# Antibody variants against an HTH HARE-type domain-containing protein

A tryptophan on a helix was the most distinctive residue of this site on the target, an HTH HARE-type domain-containing protein. Around it, charged side chains alternated with serines, leucines and a methionine.

Target sequence: MVKSPEPSIEPGIHSSKVTERINATALELLKKHANGLRWSELVSMIMDSDPAFHPKTVNGCVWKLVEKYPDRVYKPSKGIFRLLEYK

Starting antibody Fv: VH: QVQLVQSGAEVKKPGASVKVSCKASGYTSTKAVVHWVRQAPGQGLEWMGRIYLDPGFIKYAPRLQDRVTMTRDTSTSTVYMELSSLRSEDTAVYYCARSEPGTPGELYWGQGTTVTVSS VL: DVVMTQSPLSLPVTLGQPASISCKSSQSLQESGGDNLLNWFQQRPGQSPRRLIYEASNRASGVPDRFSGSGSGTDFTLKISRVEAEDVGVYYCMQEFQAPYTFGQGTRLEIK

Folding the sequences together gives this model.
């Protein structure tokens, strides 16, 4: 039961648990911002929410946000994400 | 229109602190982001950090993070930037800049606050 | 930190003629959605900065259409199709791709 020192998070390490947390954070932020968020705003707020998140993983999750939640998230214009419930 | 009014000019000695205010008026929301940018005499622009007013996320420029503190007072629509352990190279005009998330193309600037650090 | 390099640093232009300012970044500013997180600012003498262009090519509200931005990745350009007297000032590019956000050195535009 000796626990290894927690290594630095290496680039490209992705788990479904981390991506689930990122996606949940994104949806909560979009819920708080009824008029939507720009891509860069969404990424920066997600990054601010948890220092363990890696920029590459966050960008990948945001990239796929509409694909993964097509019944909840849409893009009202280039570079902006919004919840469909506010449409 | 949103208007940003900053506090007045300051003259400080090395080692002191300065706290600059940036008050918003007009149509504003609690979901804005406010940046602080400074400009030394005859020099370019340096980003110091920003604060998302809701939920209060702050990011500082690493070069300043040990000396800068940003705070907000939502009841007065005012944001503050405090810089401690002042040095002569901190002599600059300090600007606040505010935008509303989801409204690309709109970025409002305060008039600037001159801070002079001299012995 | 992302280093932003502008050229030229001094740009004398005849009234009515075009002007072009280059900005190069030390790494790509293109985020995974394809947008380039590059801003252009104008600072007239004695005034606060004003954003002209966001996301490399979008004009900010109230900016005349003689201003245009282009480029992607690491190479960006601000163009003024016909320079007017009111365009005198210093122009800065700024990356918003990763903190700390960083500016170019500035390009001083003057009427010759």
């Amino acid at each position: 039961m000796v626990k290894s020192p927690e290594p630095s998070i290496e680039p490209g390490i992705h788990s479904s648990k981390v991506t689930e947390r990122i996606n949940a954070t994104a949806l909560e932020l979009l819920k708080k911002h009824a008029n939507g968020l720009r891509w860069s705003e969404l990424v920066s707020m997600i990054m601010d929410s948890d220092p363990a998140f890696h920029p590459k993983t966050v960008n990948g999750c945001v990239w796929k946000l509409v694909e993964k939640y097509p019944d909840r998230v849409y893009k009202p214009s280039k570079g902006i994400f919004r919840l469909l419930e506010y449409k | 229109q949103v208007q940003l009014v900053q506090s007045g000019a300051e003259v400080k000695k090395p080692g002191a602190s300065v706290k600059v205010s940036c008050k918003a008026s007009g149509y504003t929301s609690t979901k804005a982001v406010v940046h602080w940018v400074r400009q030394a005499p005859g020099q370019g622009l340096e980003w110091m950090g920003r604060i998302y007013l809701d939920p209060g996320f702050i990011k500082y420029a690493p070069r300043l993070q040990d000396r800068v503190t940003m705070t907000r007072d939502t009841s007065t629509s005012t944001v503050y930037m405090e810089l401690s352990s002042l040095r002569s190279e901190d002599t600059a005009v300090y600007y606040c800049a505010r935008s509303e998330p989801g409204t690309p193309g709109e970025l409002y600037w305060g008039q600037g606050t001159t801070v002079t650090v001299s012995s | 930190d992302v280093v932003m390099t502008q050229s030229p640093l001094s740009l004398p232009v005849t009234l009515g003629q075009p002007a072009s300012i280059s900005c190069k970044s030390s790494q790509s500013l293109q985020e995974s959605g394809g947008d380039n997180l590059l801003n252009w600012f104008q600072q007239r003498p004695g005034q606060s900065p004003r954003r002209l262009i966001y996301e490399a090519s979008n004009r900010a509200s109230g900016v005349p259409d003689r201003f245009s931005g282009s480029g992607s990745g690491t190479d960006f350009t601000l163009k003024i199709s016909r320079v007017e007297a009111e365009d005198v000032g210093v122009y800065y590019c700024m990356q918003e791709f990763q903190a700390p956000y960083t500016f170019g050195q500035g390009t001083r535009l003057e009427i010759k």

Numbering runs sequentially along each chain. Initially, the light chain met target R38, W39, S40 and K78, while the heavy chain reached from target K32 and H33 to M45, D48 and S49. Every gain, loss and unchanged result below, like every structure, was estimated by computation rather than measured. Each trial was compared with the template, the best design up to that point.

## Trial 1: light-chain S32→F

Light-chain S32→F was favored by the calculation. The serine, in CDR-L1, had only grazed target W39, N59 and W63, whereas phenylalanine packed against W39 and N59. Its ring probably covered tryptophan surface that serine could not reach. Heavy-chain P101 also gained contact with target M45, and this variant became the template.

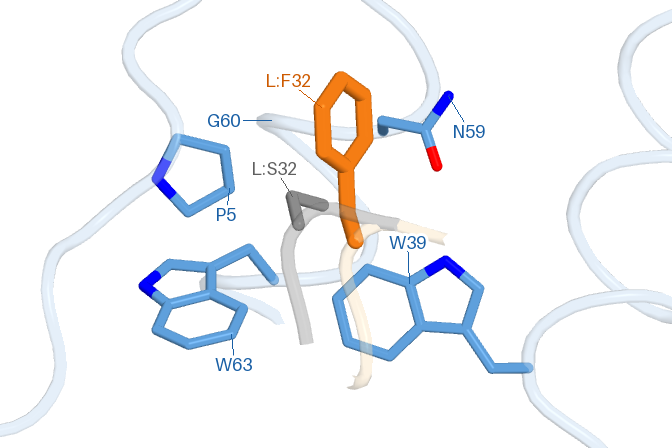
Light-chain S32→F is shown with the old side chain gray, the new one orange, and target residues including W39, N59 and W63 blue. In every panel, a dashed line is a polar contact in that particular model; the description keeps to bonds found in a majority of the models.

## Trial 2: heavy-chain Y52→L

The calculation strongly disfavored heavy-chain Y52→L. This CDR-H2 tyrosine had hydrogen-bonded to target S44 and rested against S44 and M45. The variant could not be placed reliably, so the cost of losing the ring and hydroxyl is only an inference.

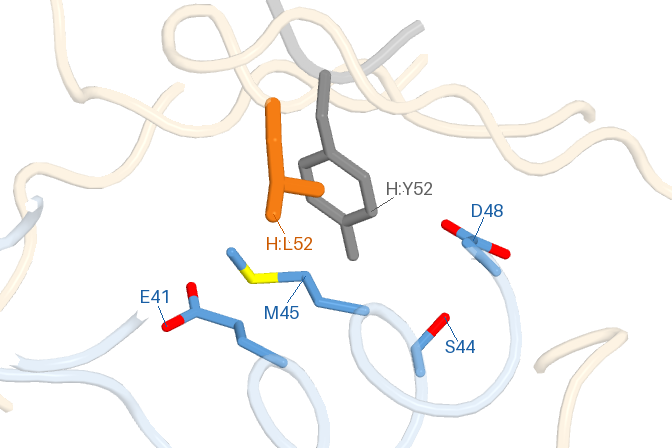
Heavy-chain Y52→L is shown with target E41, S44, M45 and D48.

## Trial 3: light-chain L37→D

Light-chain L37→D was disfavored. The CDR-L1 leucine had lain against target S40, but aspartate kept no consistent contact. A shorter, charged side chain presumably preferred water to this surface.

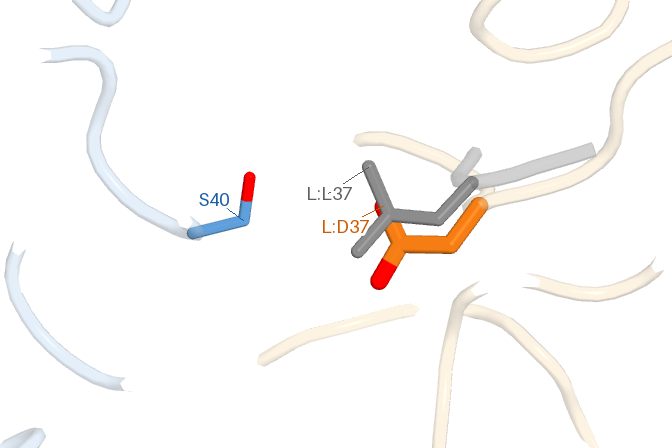
Light-chain L37→D appears beside target S40.

## Trial 4: heavy-chain D54→S + light-chain Y101→W

Together, heavy-chain D54→S + light-chain Y101→W were disfavored. In CDR-H2, serine gave up the salt bridge to target K32 and merely brushed K32 and H33. In CDR-L3, tryptophan lost the tyrosine's faint contact with target S44. Either change could have been responsible.

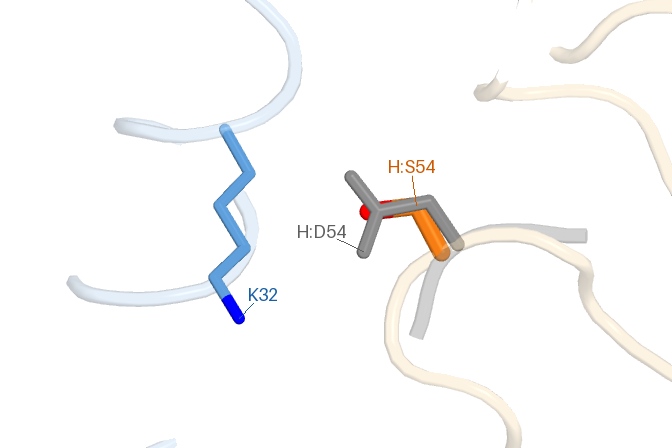
Heavy-chain D54→S appears beside target K32.

## Trial 5: heavy-chain P55→I

Heavy-chain P55→I was strongly disfavored by the calculation. The proline had scarcely reached target L29, while isoleucine packed against L29 and M45. However, neighboring heavy-chain D54 exchanged its salt bridge with target K32 for a hydrogen bond to H33. Proline's restricted backbone may have shaped CDR-H2 in a way that outweighed the extra packing.

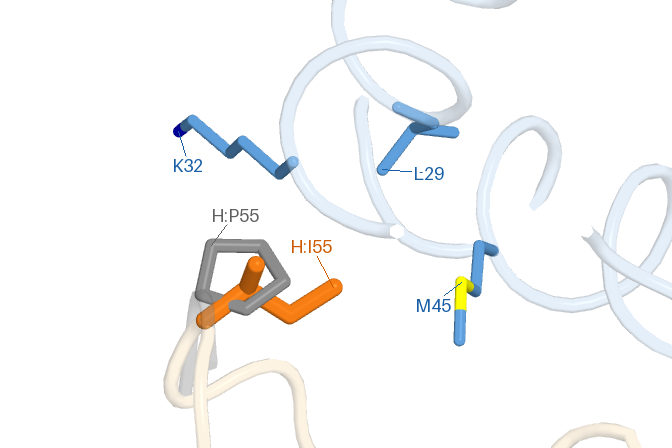
Heavy-chain P55→I is drawn with target L29, K32 and M45.

## Trial 6: heavy-chain G102→D + P104→A

The calculation disfavored heavy-chain G102→D + P104→A, both in CDR-H3. Aspartate touched target N35 but lost glycine's backbone hydrogen bond to E41, and alanine kept little of proline's packing against target R38. New contacts from heavy-chain Y52 to target E41 and heavy-chain P101 to target L37 did not compensate. An acid near target E41 may have been repelled, though neither change was isolated.

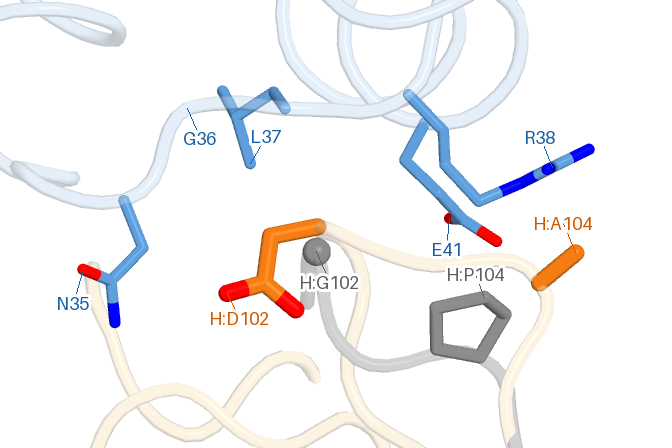
Heavy-chain G102→D + P104→A are shown with target residues including N35, R38 and E41.

## Trial 7: heavy-chain P101→L

Heavy-chain P101→L was strongly favored and entered the template. The CDR-H3 proline had contacted target H33 and M45; leucine instead settled against target L37 and E41. Its longer, branched side chain probably fitted the nonpolar surface formed by that leucine and the glutamate's methylene groups.

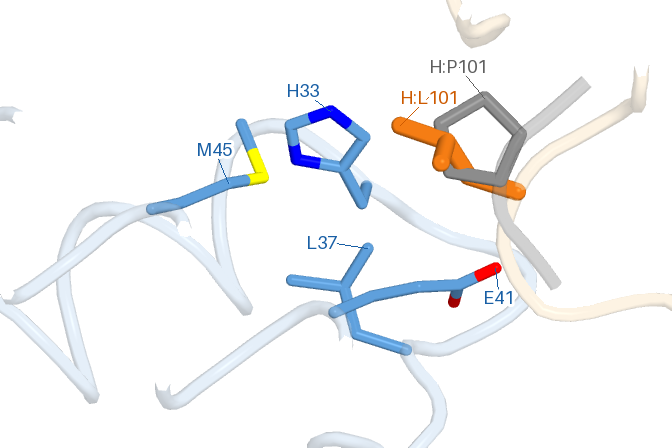
Heavy-chain P101→L appears with target H33, L37, E41 and M45.

## Trial 8: heavy-chain L101→D

With heavy-chain L101→D, the design was strongly disfavored. Packing against target L37 and E41 gave way to a hydrogen bond with H33, while heavy-chain P55 gained contact with target L29. Aspartate branches as leucine does, so the likely problem was putting charge on a nonpolar patch beside another acid.

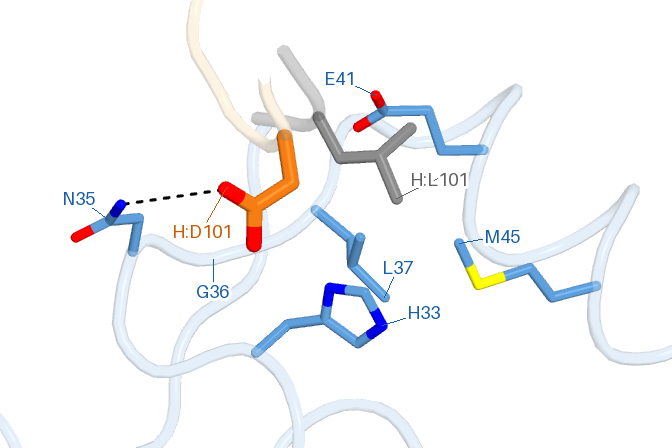
Heavy-chain L101→D is drawn among target residues including H33, L37 and E41.

## Trial 9: heavy-chain G102→V

The calculation was essentially indifferent to heavy-chain G102→V, and the template kept glycine. Valine preserved the backbone hydrogen bond to target E41 and added packing against G36 and I80. Heavy-chain P55 gained contact with target L29, but light-chain D35 lost its salt bridge to target K78. These effects may have cancelled.

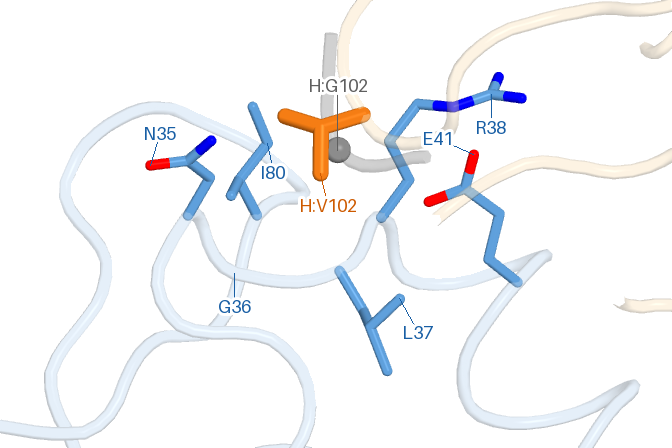
Heavy-chain G102→V is shown with target residues including G36, E41 and I80.

## Trial 10: heavy-chain F57→M + L101→D

Heavy-chain F57→M + L101→D was a strongly disfavored combination. The CDR-H2 phenylalanine had covered target M45, D48 and S49, and the leucine had met target L37 and E41. No dependable model of the variant complex emerged. The aspartate had already been very costly alone, leaving methionine's contribution unknown.

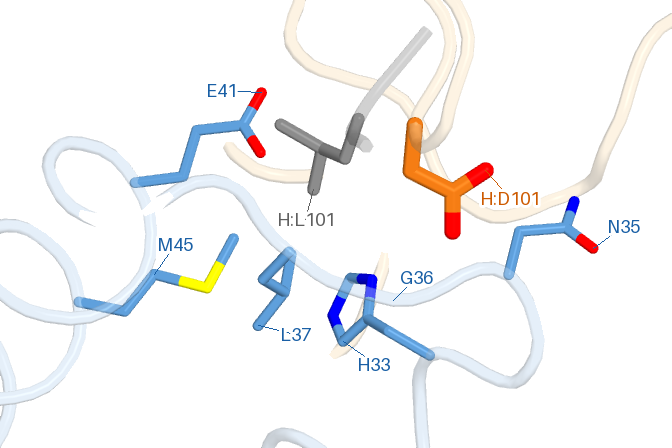
Heavy-chain L101→D appears with target residues including L37, E41 and M45.

## Trial 11: heavy-chain K31→N + S99→D

The calculation favored heavy-chain K31→N + S99→D, and both joined the template. In CDR-H1, lysine had hydrogen-bonded to the backbone of target K32 and leaned on H33; asparagine hydrogen-bonded to H33 instead. Heavy-chain position 99 made no persistent target contact before or after, and light-chain D35 lost its salt bridge to target K78. A less positive binder surface may have suited target K32 and R38, but neither change can be credited alone.

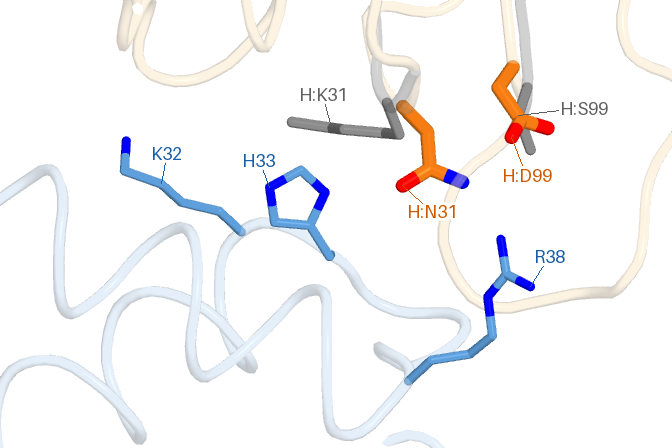
Heavy-chain K31→N + S99→D are drawn with target K32, H33 and R38.

## Trial 12: heavy-chain R50→T + light-chain F32→R

Heavy-chain R50→T + light-chain F32→R were strongly disfavored. The original CDR-H2 arginine had formed a salt bridge with target D48 and a hydrogen bond with S44, while the phenylalanine had covered target W39 and N59. The variant's placement was uncertain, perhaps because both chains lost an anchor at once.

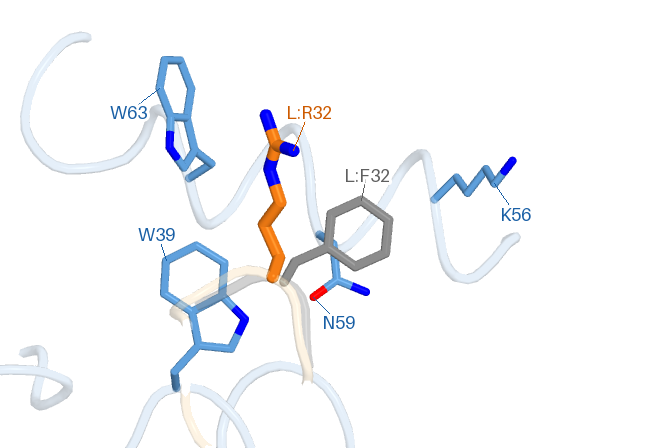
Light-chain F32→R, overlaid on the earlier design's pose, appears with target W39, K56, N59 and W63.

## Trial 13: heavy-chain N31→P + F57→Y

The calculation strongly disfavored heavy-chain N31→P + F57→Y. Proline touched target H33 without asparagine's hydrogen bond, while tyrosine retained the packing against target M45, D48 and S49. Elsewhere, heavy-chain D54 and light-chain E55 lost their salt bridges to target K32 and R38, respectively, and heavy-chain G102 lost its hydrogen bond to target E41. New contacts, including a salt bridge from heavy-chain D99 to target R38, did not make up the difference. Either change might have shifted the loops.

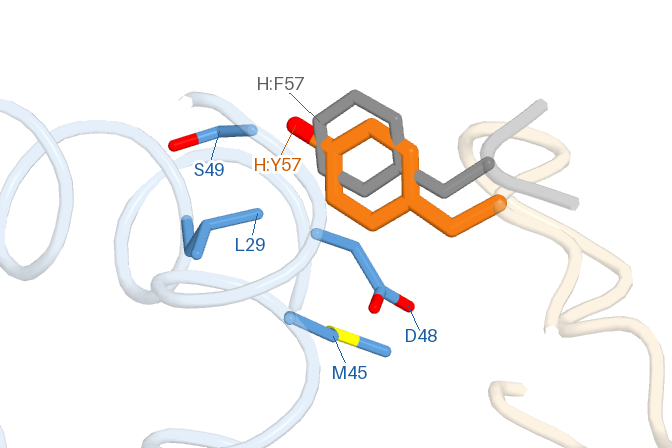
Heavy-chain F57→Y is shown with target L29, M45, D48 and S49.

## Trial 14: heavy-chain F57→H

Heavy-chain F57→H was strongly disfavored. Phenylalanine had spanned target M45, D48 and S49, but the histidine variant yielded no trustworthy arrangement. A smaller, more polar ring was plausibly a poor partner for the methionine.

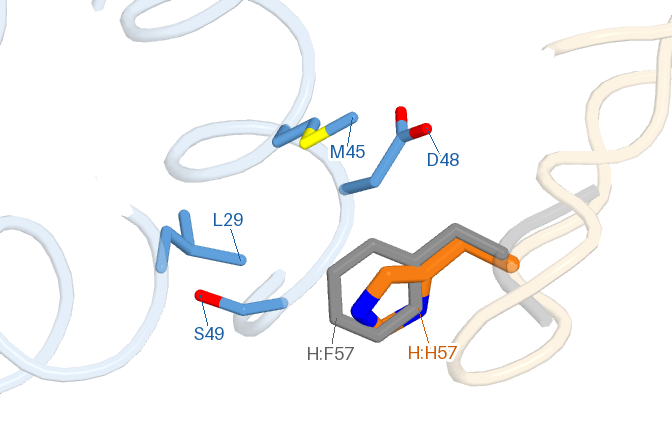
Heavy-chain F57→H, overlaid on the earlier design's pose, appears with target L29, M45, D48 and S49.

## Trial 15: light-chain Y101→W

On its own, light-chain Y101→W was strongly disfavored by the calculation. The tyrosine's marginal contact with target S44 disappeared, as did the packing of heavy-chain Y52 against that serine. The bulkier ring may have disturbed neighboring loops. It could also explain trial 4, although the template differed there.

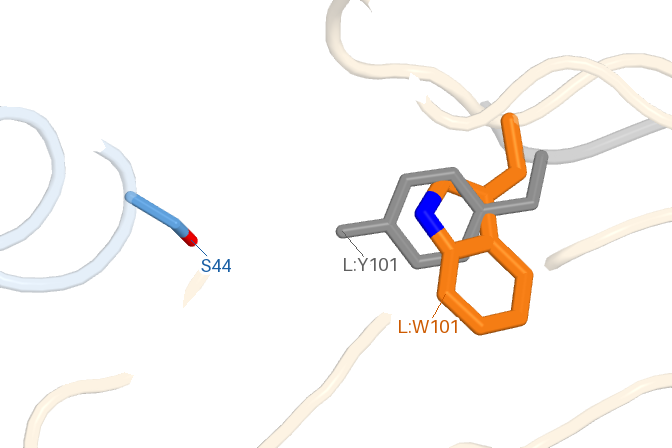
Light-chain Y101→W appears beside target S44.

## The resulting design

The best design came from trial 11 and carried light-chain S32→F with heavy-chain K31→N + S99→D + P101→L. The calculation strongly favored it over the start, and its interface was predicted with confidence.

Final sequence: VH: QVQLVQSGAEVKKPGASVKVSCKASGYTSTNAVVHWVRQAPGQGLEWMGRIYLDPGFIKYAPRLQDRVTMTRDTSTSTVYMELSSLRSEDTAVYYCARDELGTPGELYWGQGTTVTVSS VL: DVVMTQSPLSLPVTLGQPASISCKSSQSLQEFGGDNLLNWFQQRPGQSPRRLIYEASNRASGVPDRFSGSGSGTDFTLKISRVEAEDVGVYYCMQEFQAPYTFGQGTRLEIK

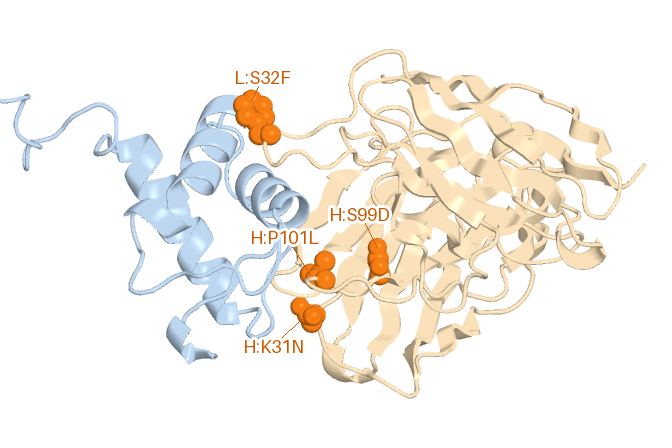
The whole final complex is shown with the target pale blue, the binder pale orange, and side chains differing from the start as orange spheres.

## What this target wants from a binder

The predictions favored nonpolar packing at three main places: light-chain F32 against target W39 and N59, heavy-chain L101 against target L37, E41 and M45, and heavy-chain F57 across target M45, D48 and S49. They also favored keeping heavy-chain Y52 at target S44, light-chain L37 at target S40, and heavy-chain P55 and light-chain Y101, both possibly for loop shape.

Polar contacts surrounded this packing in the final model. Heavy-chain R50 and K59 paired with target D48, heavy-chain D54 with target K32, and light-chain E55 with target R38, though none was tested alone. Heavy-chain N31, bonded to target H33, was favored jointly with heavy-chain D99. Heavy-chain position 102 accepted glycine or valine, both preserving the backbone bond to target E41.

The predictions argued against aspartate at heavy-chain 101 or light-chain 37, leucine at heavy-chain 52, histidine at heavy-chain 57, and tryptophan at light-chain 101. They also disfavored isoleucine at heavy-chain 55 despite its added packing, so a new contact is best judged together with what happens to its neighbors.